A helical minibinder against a bacterial GntR-family regulator

The binder covered a patch of strands and loops on its target, a bacterial regulatory protein of the GntR family. The strands offered valine and aromatic side chains, and the adjoining loops offered charged groups and exposed backbone.

Target sequence: MIEIDLKSRKSIYEQVVAGIKEQILTGLIAAEAKLPSVRELSKELTVNPNTIQKAFHKLEEQGYIYSVTGVGSFAHAPQDIRPDHRLLLEAQSRLRDDLRELRLLIPDDAVFNDVVAQALEEMGVSELSPREDRRGNND

Starting binder, 85 residues: PSAEERREEALAEEAAGILERVFAAKERFQALPDKDSPEGKALEAQMEELEDAFSEVMRQSKSRRNPGKGGMLDRIERALAERLQ

Backbone model:
């Protein structure tokens, strides 16, 4: 479920967009499934309906959802979504900047690599480095 | 028209029929004096069931993508217009 952090540097609008994108891309919102209505989500998150409406318009412009008039909004399957190349490059740049800041906080190589590896495992991505010792007999 | 186009038109006809039933159920629900009545609850359940059926039809479509205009949604709109007139 989407969690809104009122102390975040990201606006509520940005958090709603990112949260729904993540749920669609990870499959928490199933392909072609109906999303909650603007009013339902506004009530659930305690967020102005206009903010939710703007988030839905943005998600539709980006190809994550589509609208069926009189019924509601539905999620596209992740394989049907093609993010703008510019948006990808911008996301990569932000990631690099965050990793640089994290590196300043964690100067030890082994500790830094473990933190990053755990973050990737939590996302369901596990193959950053060869780990031959991880092949157990119970695989 | 190709076999694939005929299949996609058949899916659009099925989806349009589902949407027609959603619209009918929604109209009846909005007309209820007490939306929490047993009839209101039954209509909500019916709409949810129909929406799930619509999602399943969309999962079967090969033209369902809609980052722009055209495709399955255009087919459904045409089929729905024919049903309503």

Target Tyr66, Val68, Val71 and Phe74 formed the largely nonpolar centre of the site, bordered by the Ala30 to Lys34 loop and the turn at Thr69 and Gly70. All structures and outcomes described here were computed from predicted interfaces, not measured. Each round mutated the parent, meaning the best design up to that point.

1. Leu19 to Phe enlarged a residue in the binder's first helix that rested against target Val68. With this mutation, the predicted complex seemed far more loosely bound than the parent's. No reliable binding position emerged, so new contacts could not be assigned. The rigid ring may have been too bulky for the space that leucine filled.

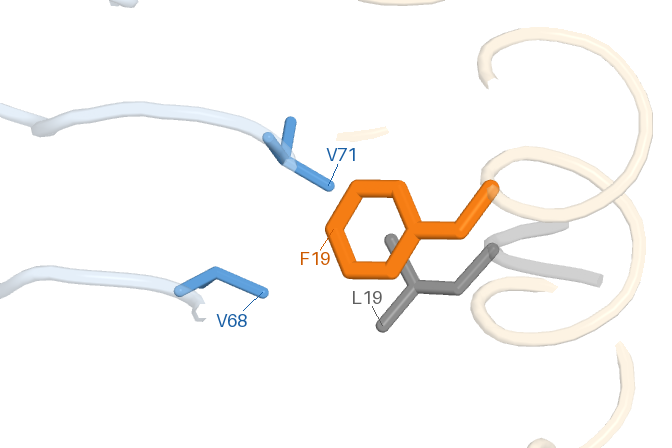
Binder Leu19 to Phe beside target Val68 and Val71, with the old side chain gray, the new one orange and target residues blue. The close-ups each come from a single predicted structure, whose polar contacts are dashed; the text goes by what most predictions agree on, which may be fewer bonds.

2. Ser55 to Val changed a second-helix residue that touched target Glu32 and hydrogen-bonded to its backbone. The sequence containing it was predicted to bind much more loosely. Its placement was uncertain, but valine lacks a hydroxyl and probably left the target backbone without a polar partner.

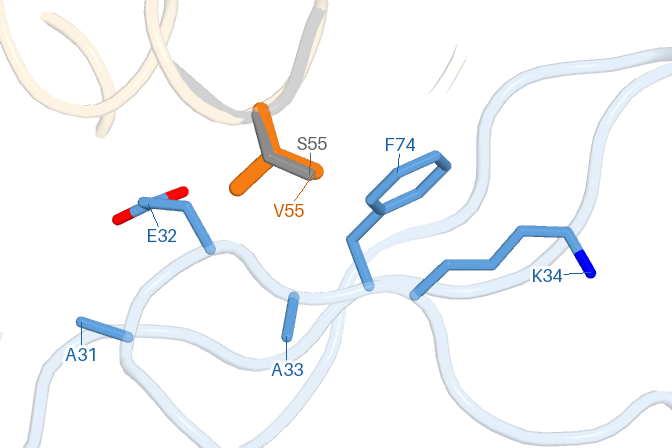
Binder Ser55 to Val, laid onto the parent's pose, near target Ala31 to Lys34 and Phe74.

3. Leu73 to Pro replaced the third helix's contact with target Tyr66. Introducing it sharply decreased the predicted affinity. The binder had no dependable position on the target. Proline cannot donate a backbone hydrogen bond, so it may have distorted the helix as well as removing leucine's packing.

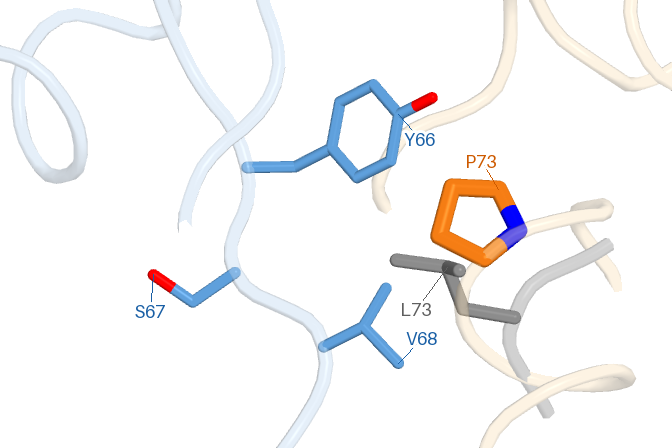
Binder Leu73 to Pro near target Tyr66, Ser67 and Val68.

4. Phe23 to Asp put a small acid in place of a first-helix ring that lay against target Gly70 and Val71. With aspartate, the modelled complex seemed more loosely bound. Its geometry was unresolved, though a short, charged side chain would probably cover this turn poorly.

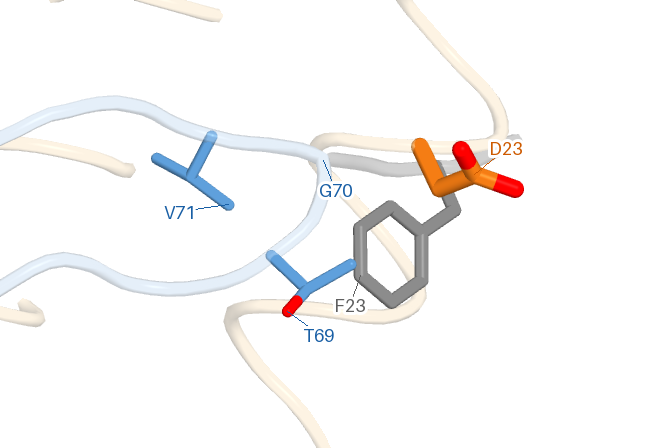
Binder Phe23 to Asp near target Thr69, Gly70 and Val71.

5. Phe23 to Tyr added a hydroxyl to the same ring over target Gly70 and Val71. This sequence was predicted to bind more tightly and became the parent. Tyr23 kept both contacts and hydrogen-bonded to the backbone of target Thr69, which likely explained the gain. Elsewhere, binder Arg65 no longer sat close to target Arg82, perhaps easing a repulsion between like charges.

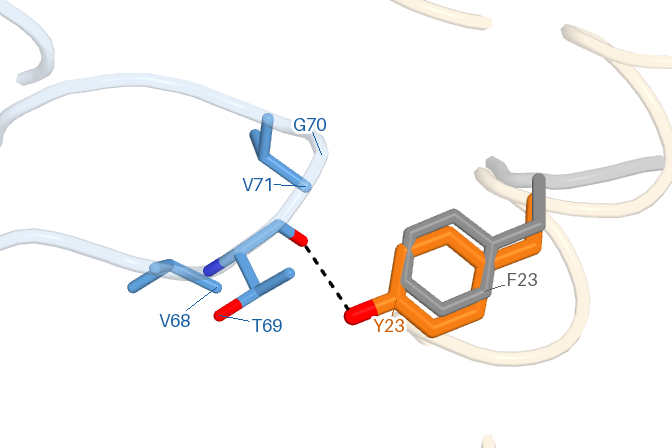
Binder Phe23 to Tyr near target Val68, Thr69, Gly70 and Val71.

6. Lys26 to Glu reversed the charge of a first-helix residue that hydrogen-bonded to the backbone of target Gly70. Introducing it decreased the computed affinity. Glu26 made no lasting contact, presumably because a carboxylate cannot donate a hydrogen bond to a backbone carbonyl as lysine can.

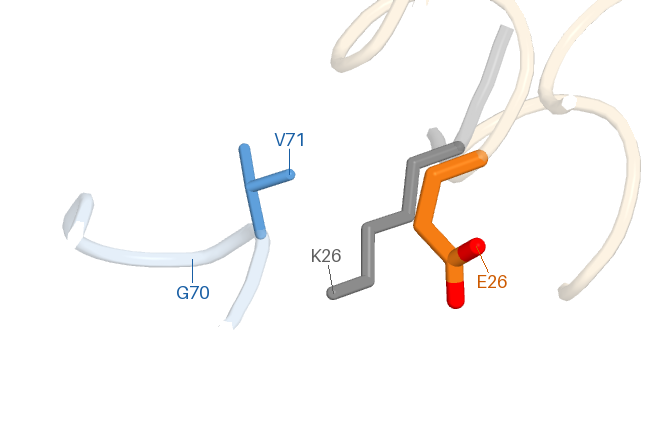
Binder Lys26 to Glu near target Gly70 and Val71.

7. Met58 to Tyr altered a second-helix residue nestled against target Glu32 and Tyr66. With this mutation, the predicted complex seemed far more loosely bound. No trustworthy arrangement was found. Flexible methionine may have fitted a space that a flat ring could not.

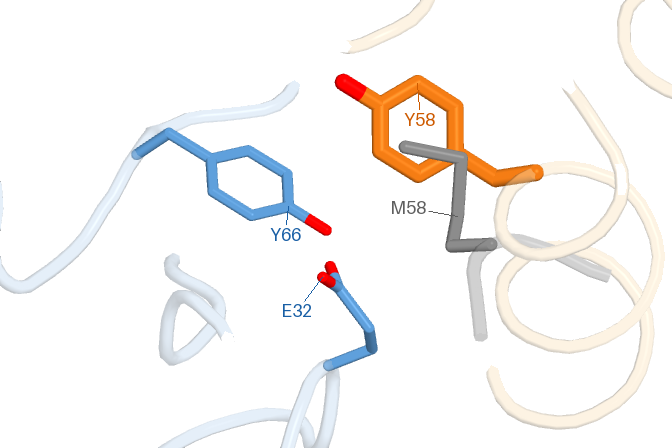
Binder Met58 to Tyr near target Glu32 and Tyr66.

8. Lys26 to Asn and Arg59 to Met came together. The lysine had hydrogen-bonded to the target backbone at Gly70, and the second-helix arginine had done so at Ala31 while touching target Ala31 and Glu32. The sequence containing both was predicted to bind much more loosely. Its contacts could not be established. Loss of backbone anchoring on both sides of the site was plausible, but neither mutation was tested alone.

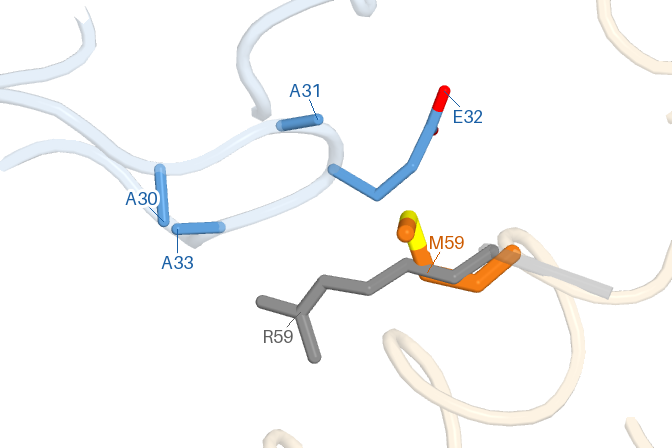
Binder Arg59 to Met near target Ala30, Ala31, Glu32 and Ala33.

9. Glu51 to Trp replaced a second-helix residue that leaned on target Lys34 and Val71. Introducing tryptophan greatly decreased the expected affinity. The binder could not be placed with confidence, possibly because the large indole crowded the interface.

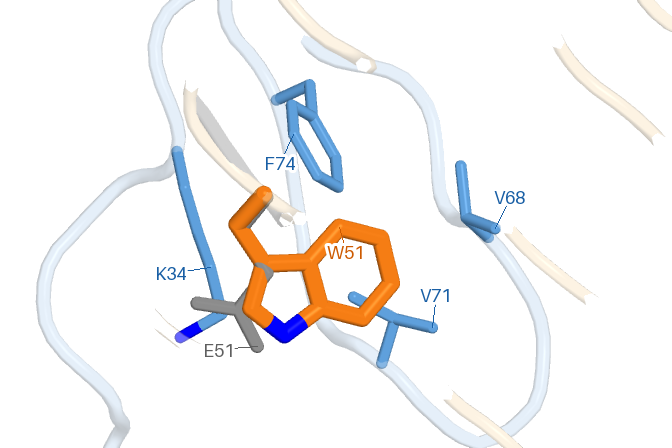
Binder Glu51 to Trp, laid onto the parent's pose, near target Lys34, Val68, Val71 and Phe74.

10. Glu51 to Tyr was paired with Met58 to Ile. The glutamate had touched target Lys34 and Val71, and the methionine target Glu32 and Tyr66. With both mutations, the modelled complex seemed far more loosely bound. No clear binding mode appeared. Aromatic bulk at the first position or branching at the second could have spoiled the fit, and the two could not be separated.

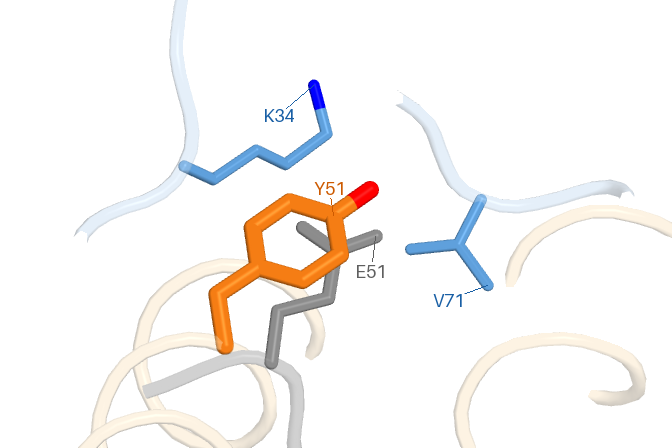
Binder Glu51 to Tyr near target Lys34 and Val71.

11. Ser63 to Gly changed a binder loop residue that had no persistent contact with the target. The resulting sequence was predicted to bind more tightly, and Gly63 joined Tyr23 in the parent. The glycine only grazed target His76, too little to explain the gain. Its backbone freedom may have helped the loop settle.

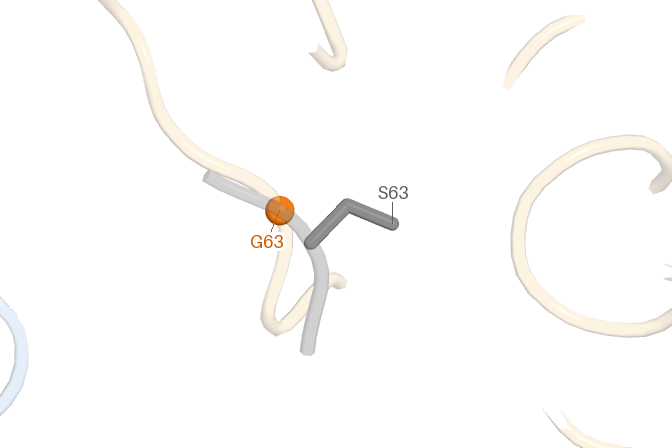
Binder Ser63 to Gly, with no target residue near enough to draw.

12. Leu73 to Arg placed a charge where leucine had met target Tyr66. Introducing it greatly decreased the predicted affinity. Arg73 still touched that ring, but binder Met58 and Arg65 both lost contact with it, while binder Lys26 gained packing against target Gly70. The long, charged side chain apparently disturbed the cluster around the tyrosine.

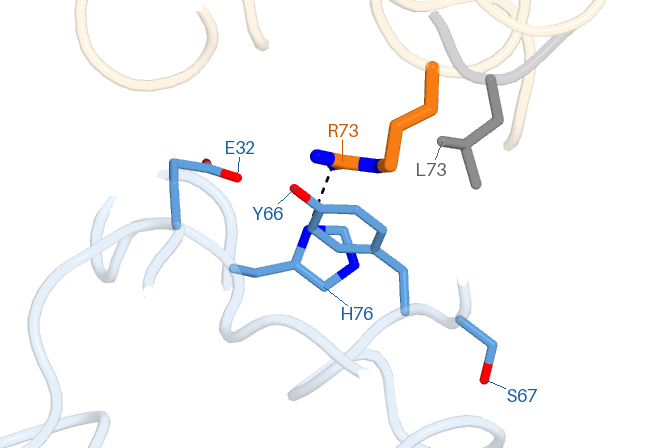
Binder Leu73 to Arg near target Glu32, Tyr66, Ser67 and His76.

13. Glu27 to Ala shortened a first-helix residue that did not consistently reach the target. With alanine, the computed complex seemed about as tightly bound, and the parent was retained. Ala27 formed no stable contact either, suggesting that this position contributed little to recognition.

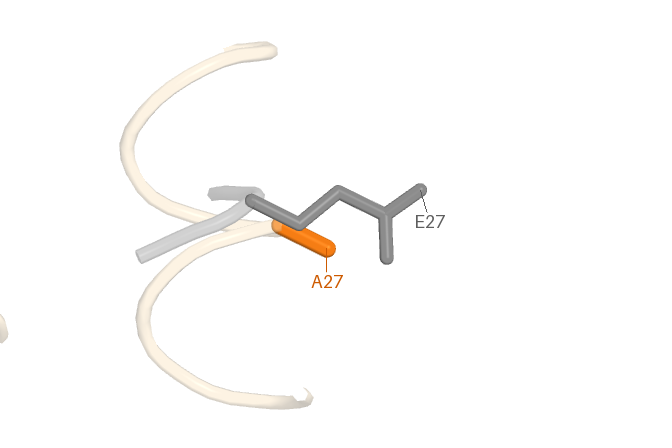
Binder Glu27 to Ala, with no target residue near enough to draw.

14. Arg65 to Ala trimmed a binder loop residue that had originally contacted target Asp80. In the current parent it formed a salt bridge with target Glu32 and lay against target Tyr66 and His76. The sequence containing alanine was predicted to bind more loosely. Ala65 kept none of these contacts, probably because it lacked both reach and charge.

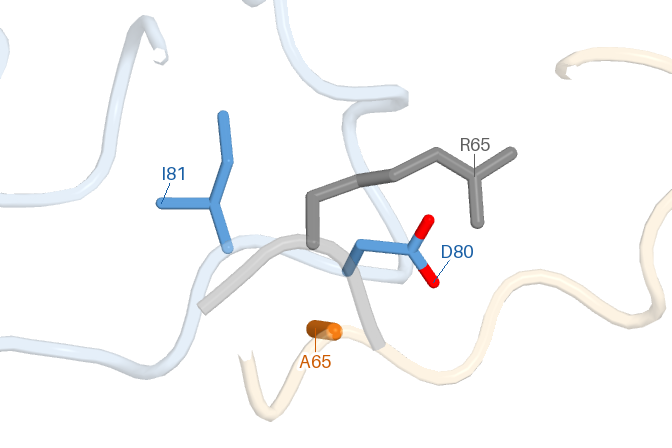
Binder Arg65 to Ala, with the parent laid onto the new pose, near target Asp80 and Ile81.

15. Glu51 to Ile was combined with Lys69 to Pro. The glutamate had rested on target Lys34 and Val71, while the lysine, in a binder loop, had no regular target partner. Introducing the pair increased the predicted affinity, and both were carried forward. Ile51 kept the old contacts and added target Phe74, whereas Pro69 stayed unengaged. Isoleucine may have suited this nonpolar spot better than the bulky aromatics, and proline may have stiffened the loop, but neither could be credited alone.

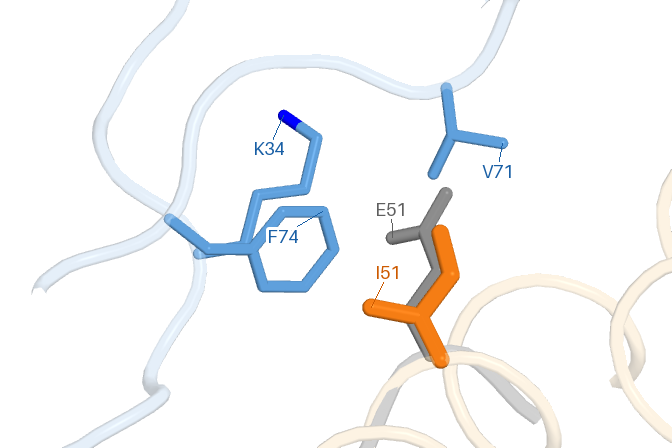
Binder Glu51 to Ile near target Lys34, Val71 and Phe74.

16. Arg65 to Thr replaced the arginine that still paired with target Glu32 and touched target Tyr66 and His76. With threonine, the modelled complex seemed far more loosely bound. Thr65 hydrogen-bonded to target His76, but the salt bridge and packing disappeared. Binder Met58 also parted from target Tyr66, and binder Arg59 lost its packing against target Ala31. As with alanine, a short, neutral side chain appeared unable to do arginine's work.

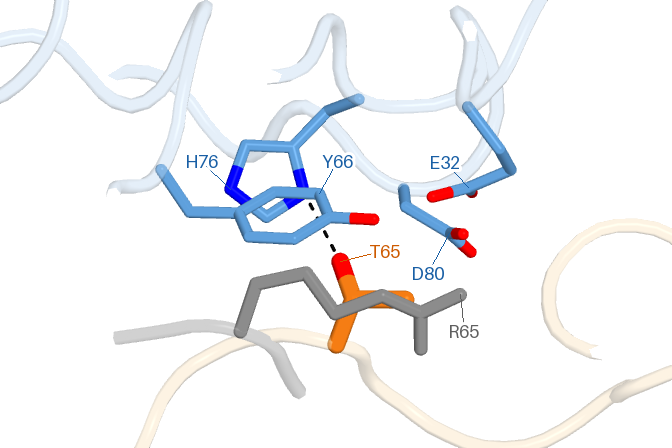
Binder Arg65 to Thr near target Glu32, Tyr66, His76 and Asp80.

The best design came from round 15 and carried Phe23 to Tyr, Glu51 to Ile, Ser63 to Gly and Lys69 to Pro. It was predicted to bind far better than the starting design, with a confidently modelled interface.

Final sequence: PSAEERREEALAEEAAGILERVYAAKERFQALPDKDSPEGKALEAQMEELIDAFSEVMRQSKGRRNPGPGGMLDRIERALAERLQ

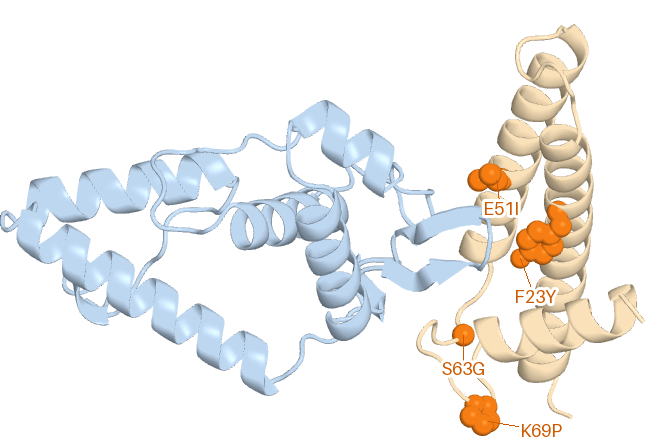
The final complex, with the target pale blue, the binder pale orange and side chains that differ from the start shown as orange spheres.

Over the target's strands, the predictions favored closely fitting nonpolar side chains: binder Leu19 and Phe54 on target Val68, binder Ile51 and Phe54 on target Phe74, and binder Met58 and Leu73 on target Tyr66. Around this centre they favored hydrogen bonds to exposed backbone, from binder Tyr23, Lys26, Ser55 and Arg59 to target Thr69, Gly70, Glu32 and Ala31, respectively. In the binder's loop they favored Gly63 and a long, positive Arg65 able to reach target Glu32, with Pro69 supported only alongside Ile51. They disfavored aromatic bulk at binder positions 19, 51 and 58, acids at 23 and 26, valine at 55, proline or arginine at 73, and short, neutral side chains at 65.